Side-chain replacements in a nanobody against a fungal A/B barrel protein

A lone tryptophan, the only one in the target, sat in a loop at a binding site that also took in helices and a strand. The target was a stress-response A/B barrel domain-containing protein from Sordariomycetes, and the binder a 115-residue nanobody. All structures and effects on binding here were computed estimates, untested by experiment.

Target sequence: MAFTRIGLIALADDVKRDEAITRFSNFANDCKKEDGQTYIVASKASKCQVLTDVPGSQPWTVVYEITFANEADMEYYQTKDPIYQELMRQAAEGKATGFIAVSATGF

Starting nanobody: QVQLVESGGGLVQAGGSLRLSCAASGFTFRLNVMAWYRQAPGKEREWVAAIMNDGDSTKYADSVKGRFTISRDNAKNTVYLQMNSLKPEDTAVYYCYVLQPRPYWGQGTQVTVSA

Structure prediction before any mutation:
């Protein structure tokens, strides 16, 4: 059963936005487990435009989609993958002003 | 509701140590990067340290490297900042921080380092 992770990031700086799009688009090739094997089935990212603006929403500029073969691989991504951990560290340093992710099965 | 509550601040002489704590609730703590910021009087809030949700990956501002250690306890939803070899320029209000989905800050805890 495939798990799809969809996320939004608020990056106002165009250079940082485009770098994030490139990084997230390459996760299927770049993200590896400790044995050096890839585990992400597919990944893609793009610029996005906010269509509905409600209180508490952020000025989202990046959308991404990552497909995992199972829930254990998504858990590895969230808690162990060094590439993802470094990007989240950069967001926590103030390079992003918004970050949210959801997951779904059958997507 | 995201809530971040800092504690452990106080007055200490230069060269001394303090340990700050931040109790967190209202979000999935184990899946989020946690950070500390500080704000000295009359200055902008600045980033100090971050710790990844893997518990091992940390990063520090150059001004505190080697002196401060960030850590977390996911079972207690708590992040810590061990501050050693304190200097007067470390005097600031220290804030716990999470981005979920937007920046959230605690109320802060005052650290005052006397010469």
């Amino acid at each position: 059963m495939a798990f799809t992770r969809i996320g939004l990031i608020a990056l106002a700086d165009d250079v940082k936005r485009d770098e994030a799009i490139t990084r997230f688009s390459n996760f299927a090739n770049d993200c590896k487990k400790e044995d050096g094997q890839t585990y992400i089935v597919a990944s893609k990212a793009s610029k996005c435009q906010v269509l509905t603006d409600v209180p508490g929403s952020q000025p989202w500029t990046v959308v991404y989609e990552i497909t995992f073969a199972n829930e254990a691989d998504m858990e590895y991504y969230q808690t162990k993958d060094p590439i993802y951990q470094e990007l989240m560290r950069q967001a926590a340093e103030g390079k992003a002003t918004g970050f949210i992710a959801v997951s779904a099965t059958g997507f | 509701q995201v809530q971040l509550v800092e504690s452990g601040g106080g007055l200490v002489q230069a060269g001394g140590s303090l340990r700050l704590s931040c109790a967190a609730s209202g979000f999935t703590f184990r899946l989020n990067v946690m950070a500390w910021y500080r704000q000295a009087p009359g200055k902008e809030r600045e980033w100090v340290a971050a710790i990844m949700n893997d518990g091992d990956s940390t990063k520090y501002a150059d001004s505190v490297k080697g002196r401060f250690t960030i850590s977390r306890d996911n079972a207690k939803n708590t992040v810590y900042l061990q501050m050693n070899s304190l200097k007067p320029e470390d005097t600031a209000v220290y804030y716990c921080y999470v981005l979920q989905p937007r920046p959230y800050w605690g109320q802060g805890t005052q650290v005052t380092v006397s010469a």

Residues are numbered sequentially along each chain, without an antibody numbering scheme. At the start, the binder's CDR1 and CDR2 loops lay against the target's helical stretch from Glu75 to Glu93, while CDR3 reached the strand from Thr97 to Ile100 and the loop bearing Trp60. This design served as the first lead.

1. Per the model, replacing proline 101 with aspartate in CDR3 probably enhanced recognition of the target greatly. Pro101 had touched the target's Trp60 and Ile100 and made a backbone hydrogen bond with Phe99. Asp101 kept Ile100, left Trp60 and bonded through its backbone to Gln58, while the binder's Gln100 paired with the Phe99 backbone. Removing the proline ring frees an amide, which may have helped the loop align with the strand. This variant became the current lead.

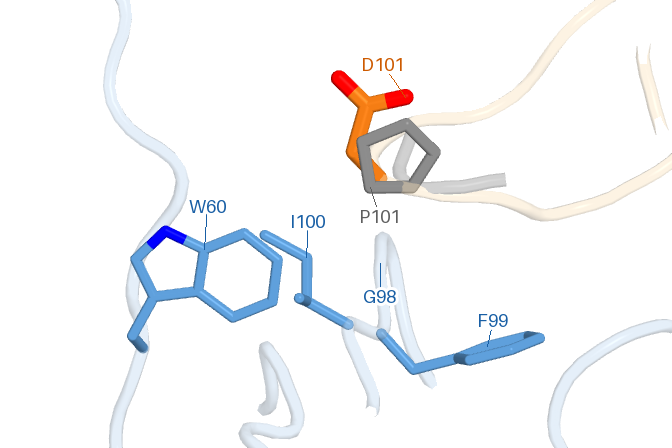
Proline 101 to aspartate near target Trp60, Phe99 and Ile100, with the old side chain gray, the new one orange and target residues blue. In every panel, a dashed line is a polar contact in that particular model; only those that persist from model to model count as bonds in the text.

2. Leucine 99 to isoleucine with aspartate 101 to arginine, both in CDR3: a far worse predicted binder. Leu99 had nestled against the target's Ala91 and Ala96 through Phe99, and Asp101 had bonded to Gln58. The variant could not be placed reliably, so its contacts offered no explanation. The lead was kept.

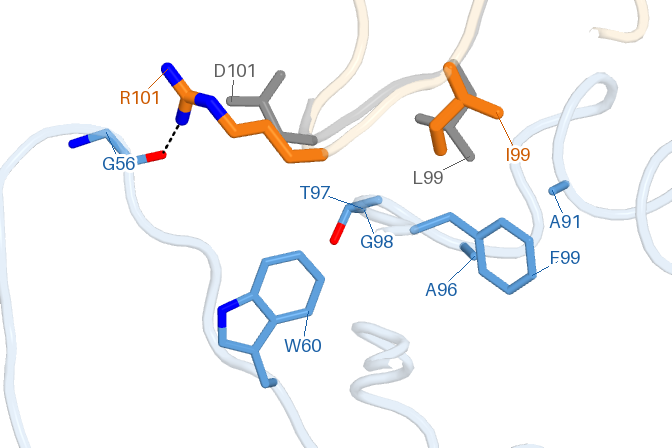
Leucine 99 to isoleucine and aspartate 101 to arginine, with target Trp60, Ala91 and Phe99.

3. Changing valine 33 to alanine in CDR1 and arginine 102 to glycine in CDR3 made predicted binding much weaker. Val33 had rested on the target's Met88 and Ala92, whereas Arg102 only grazed the target. No dependable complex emerged, leaving lost nonpolar contact and a floppier loop as conjectures. Neither replacement was retained.

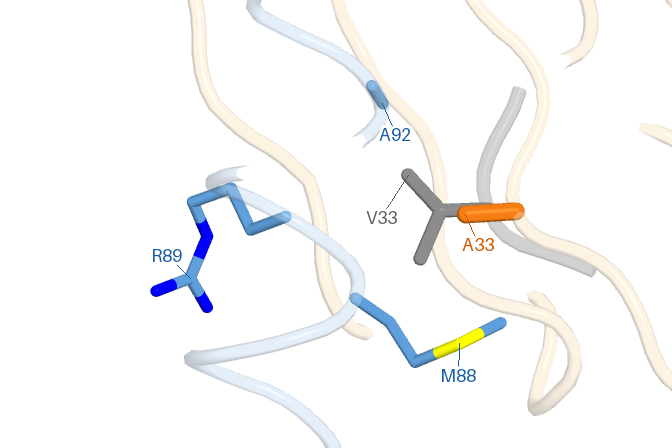
Valine 33 to alanine, with target Met88, Arg89 and Ala92.

4. For the variant with methionine 52 to aspartate and asparagine 53 to serine in CDR2, the interface was predicted to bind better. Asp52 kept methionine's contact with the target's Gln85 but not with Arg89. Ser53 preserved asparagine's hydrogen bonds to Gln78 and Gln85 and added a side-chain bond to Gln85. The binder's Lys59 left the like-charged Arg89 for a salt bridge with Glu93, and its Asp54 bridged to Lys80. Better charge pairing plausibly contributed, and both replacements entered the lead.

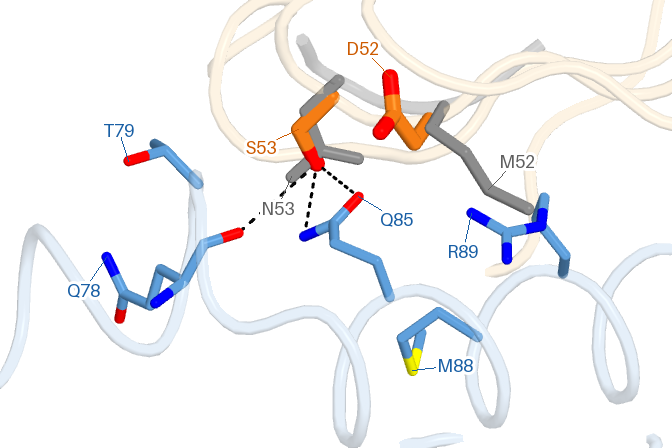
Methionine 52 to aspartate and asparagine 53 to serine, with target Gln78, Gln85 and Arg89.

5. The modeled effect of leucine 31 to asparagine in CDR1 and lysine 59 to tyrosine in CDR2 was sharply reduced target engagement. Asn31 only brushed the target's Gln78, where leucine had sat snugly. Tyr59 leaned on Arg89 and could not replace lysine's salt bridge to Glu93. The binder's Ser53 also lost its bond to the Gln78 backbone. Any of these losses could have mattered, and the lead stood.

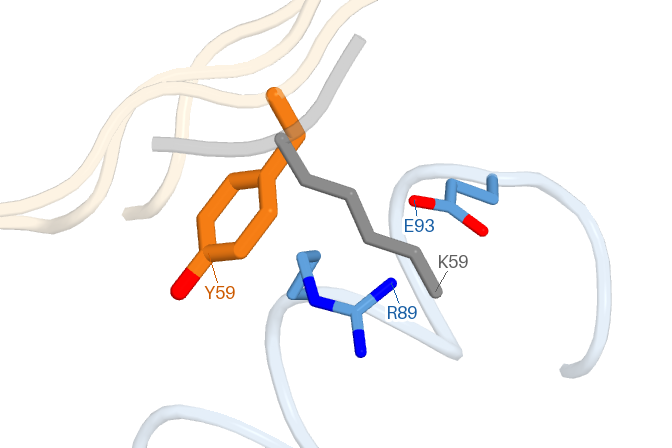
Lysine 59 to tyrosine, with target Arg89 and Glu93.

6. Valine 33 to leucine was flagged for a possible large loss of affinity. Both side chains touched the target's Met88 and Arg89, but the binder's Tyr37 lost its hydrogen bond to the Glu93 backbone, and Ser53 lost its side-chain bond to Gln85. The longer residue may have nudged the binder off the helix. Valine stayed.

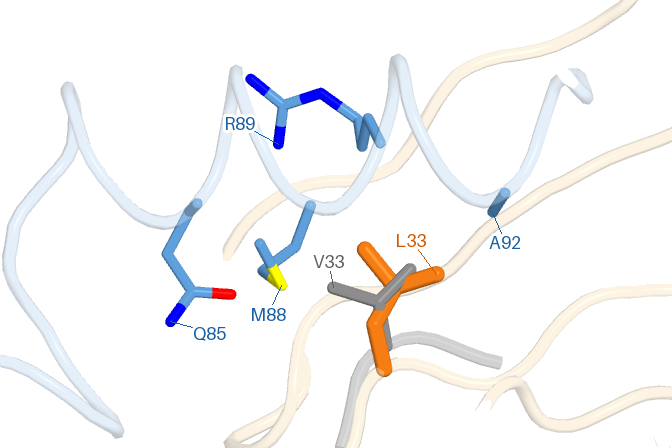
Valine 33 to leucine, with target Gln85, Met88, Arg89 and Ala92.

7. According to the model, leucine 99 to isoleucine with proline 103 to valine in CDR3 probably impaired recognition. Ile99 held the target's Ala96 through Phe99 but lost Ala91, while Val103 sat more closely on Thr97 than proline had. The binder's Tyr97 gained a bond to the Ala91 backbone, and Tyr37 lost its bond to Glu93. Isoleucine branches nearer the backbone and may have fitted less well, though it was never tried alone. The pair was dropped.

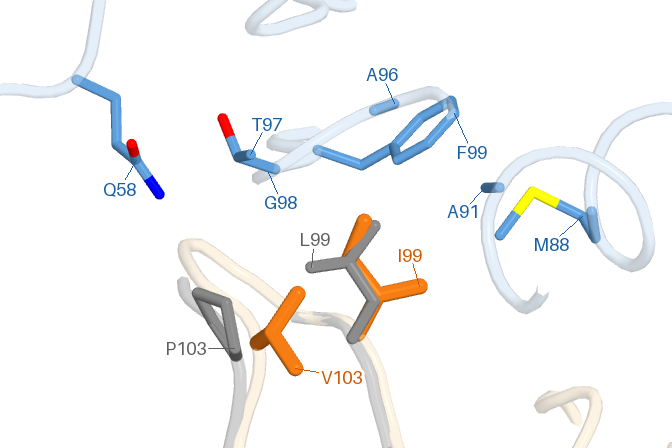
Leucine 99 to isoleucine and proline 103 to valine, with target Ala91, Thr97 and Phe99.

8. Arginine 30 to threonine in CDR1: a worse binder in the prediction. Arg30 had formed a salt bridge with the target's Glu75, whereas the short, neutral threonine merely skimmed Thr79. The binder's Ser53 also lost its bond to the Gln78 backbone. The long, positive side chain appeared to secure this end of the interface, and it was kept.

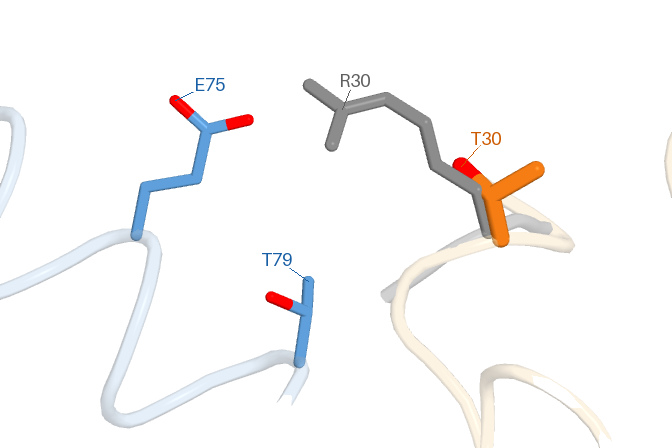
Arginine 30 to threonine, with target Glu75 and Thr79.

9. Returning aspartate 52 to methionine and changing glutamine 100 to arginine in CDR3 made computed binding far weaker. Arg100 kept glutamine's backbone pairing with the target's Phe99. Met52 regained contact with Arg89, but the binder's Lys59 again lay near that positive residue, Asp54 lost its bridge to Lys80, and Ser53 lost a bond to Gln85. This partial undoing of variant 4 suggested a role for Asp52, although Arg100 may have shared the cost. The lead was unchanged.

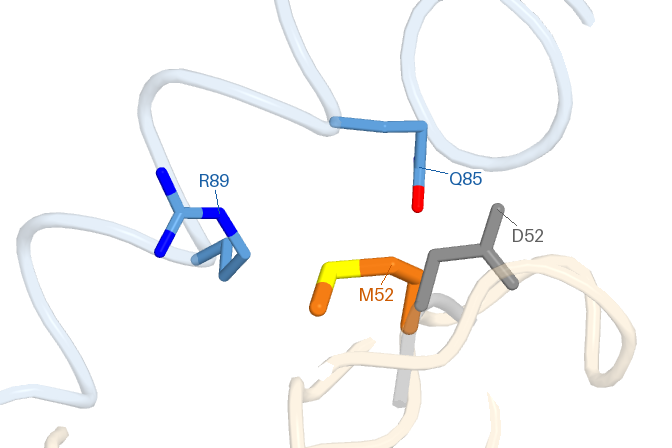
Aspartate 52 to methionine, with target Gln85 and Arg89.

10. With serine 53 to histidine and aspartate 101 to tryptophan, the interface was expected to bind far worse. His53 traded serine's hydrogen bonds with the target's Gln78 and Gln85 for one to the Thr79 backbone. Trp101 touched Trp60 and Ile100 and kept the Phe99 pairing, but lost the bond to Gln58. Both positions had exchanged hydrogen bonds for bulk, so the cause was ambiguous. Neither replacement was adopted.

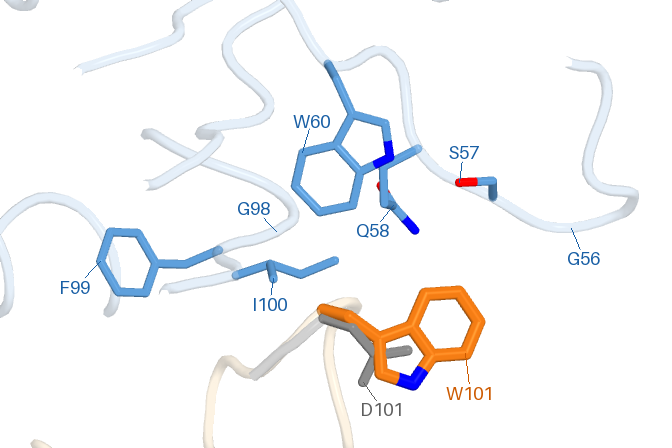
Aspartate 101 to tryptophan, with target Gln58, Trp60, Phe99 and Ile100.

11. The predicted effect of serine 53 to histidine alone was greatly reduced engagement relative to the current lead. Histidine again bonded to the target's Thr79 backbone and kept a side-chain bond to Gln85, but lost serine's other bonds to Gln78 and Gln85. The binder's Asp52 came away from Gln85, and Tyr37 from Glu93. The ring was probably too large here, and could by itself have accounted for variant 10. Serine remained.

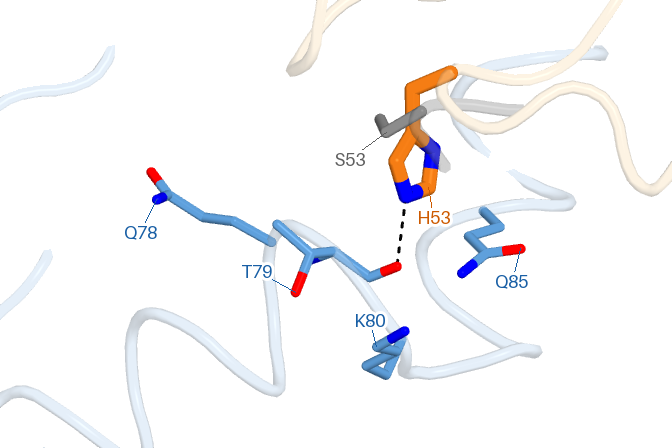
Serine 53 to histidine, with target Gln78, Thr79 and Gln85.

12. Aspartate 101 to leucine with proline 103 to histidine raised a flag for a possible steep drop in affinity. Leu101 reached the target's Trp60 but gave up Ile100 and the backbone bonds to Gln58 and Phe99 that aspartate made in the current lead. His103 bonded to the Ala96 backbone and rested on Thr97, and the binder's Asp56 gained a bridge to Lys80. These gains apparently did not offset the lost pairing and a lost Ser53 bond to Gln85. The lead held.

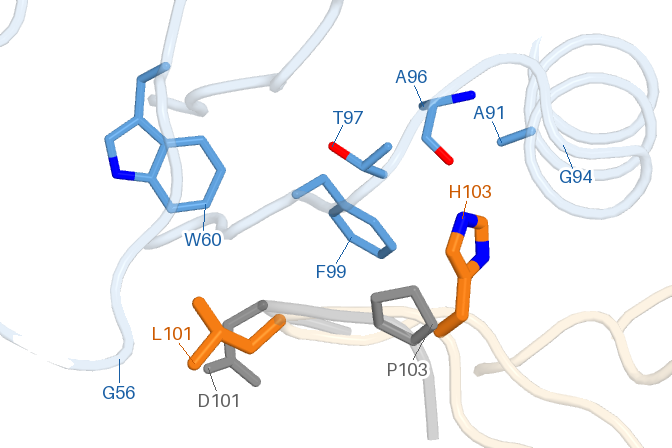
Aspartate 101 to leucine and proline 103 to histidine, with target Trp60, Ala96, Thr97 and Phe99.

13. Per the model, leucine 31 to phenylalanine with serine 57 to glycine in CDR2 probably enhanced recognition. Leucine had touched only the target's Gln78, while the broad ring spanned Glu75, Gln78 and Thr79. Gly57 gave up serine's hydrogen bond to Arg89, but the binder's Asp52 now met that arginine, and Ser53 met Thr79. Wider coverage of the helical surface was a plausible reason, though neither replacement was isolated. Both joined the lead.

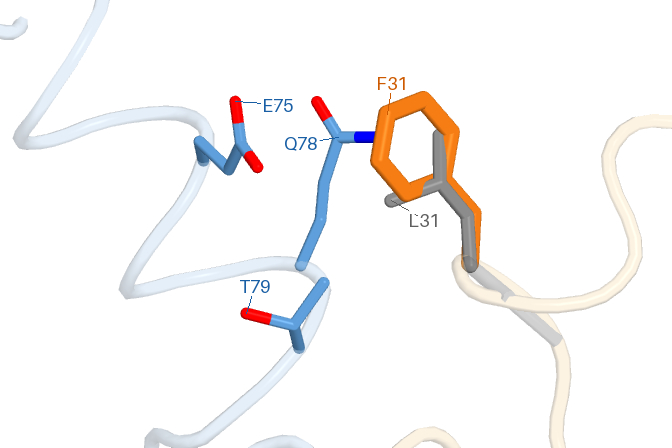
Leucine 31 to phenylalanine, with target Glu75, Gln78 and Thr79.

14. Tyrosine 97 to serine with proline 103 to serine in CDR3: a much poorer binder, as modeled. Tyr97 had covered the target's Ala92, while Pro103 had scarcely reached the target. The variant's placement was too uncertain to read new contacts. Removing both rings may have cost nonpolar contact and loop rigidity. The lead was retained.

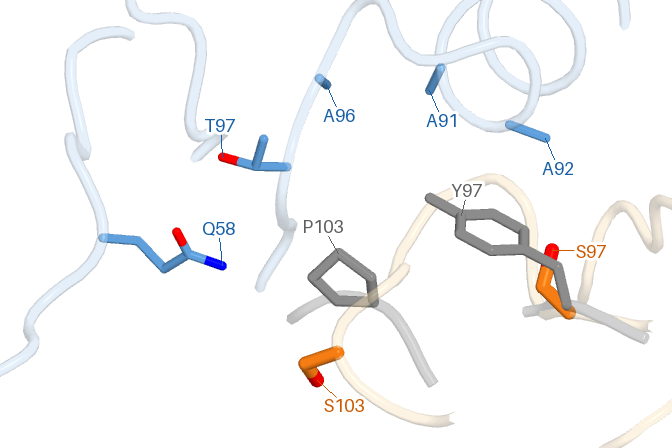
Tyrosine 97 and proline 103 to serine, laid onto the earlier design's pose, with target Ala92 and Thr97.

15. Arginine 30 to valine made predicted binding weaker. Like threonine before it, valine only glanced off the target's Thr79 and offered no salt bridge to Glu75. The binder's Phe31 also lost Glu75, and Ser53 lost Thr79. With a polar and a nonpolar substitute faring alike, the missing charge and reach were the likely cause. Arginine stayed.

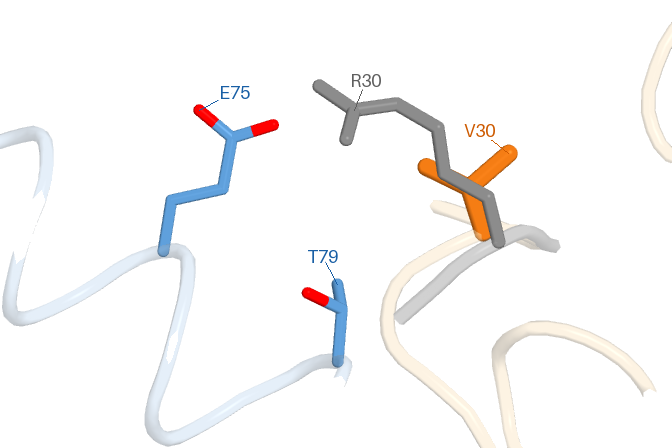
Arginine 30 to valine, with target Glu75 and Thr79.

16. For the arginine 102 to tyrosine variant, the interface was predicted to bind about as well as before. Arginine had made only marginal contact with the target's Gln58, Thr97 and Gly98. Tyrosine lay against Gln58 and hydrogen-bonded to the Gly56 backbone, but these contacts with a possibly mobile loop brought no evident benefit. It was not carried forward.

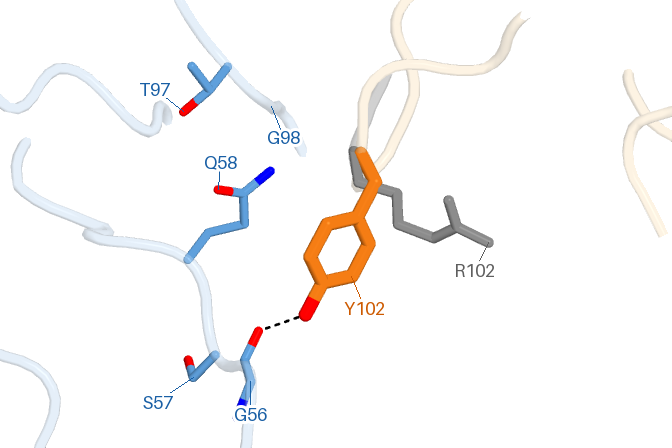
Arginine 102 to tyrosine, with target Gly56, Gln58 and Thr97.

The best design overall was variant 13, with a confidently modeled interface and far better predicted binding than the start. It carried the replacements Phe31, Asp52, Ser53, Gly57 and Asp101.

Final nanobody: QVQLVESGGGLVQAGGSLRLSCAASGFTFRFNVMAWYRQAPGKEREWVAAIDSDGDGTKYADSVKGRFTISRDNAKNTVYLQMNSLKPEDTAVYYCYVLQDRPYWGQGTQVTVSA

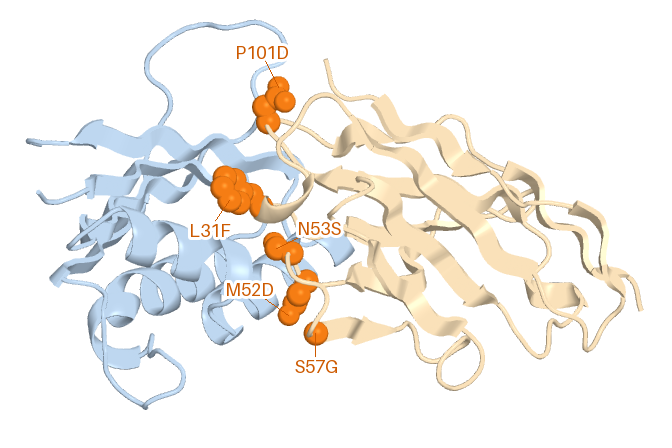
The final complex, with the target pale blue, the binder pale orange and side chains that differ from the start as orange spheres.

Along this target's helices, the predictions favored complementary charges: the binder's Arg30 opposite Glu75, Asp54 opposite Lys80, Lys59 opposite Glu93, and Asp52 opposite Arg89, a salt bridge in the final model. They favored a small hydrogen-bonding residue at binder position 53 beside Gln85, a compact valine at 33 against Met88 and, with credit shared with Gly57, an aromatic ring at 31. The binder's Tyr37 and Tyr97 held the helix end around Ala92. Along the strand, the favored arrangement was the binder's Leu99 reaching from Ala91 to Phe99, with Gln100 and Asp101 pairing through their backbones, while position 102 tolerated arginine or tyrosine.

The predictions argued against added bulk at binder positions 33 and 53, short neutral residues at 30, and proline at 101. Reaching the target's Trp60 with a large nonpolar side chain showed no benefit, although it was only tried alongside other replacements.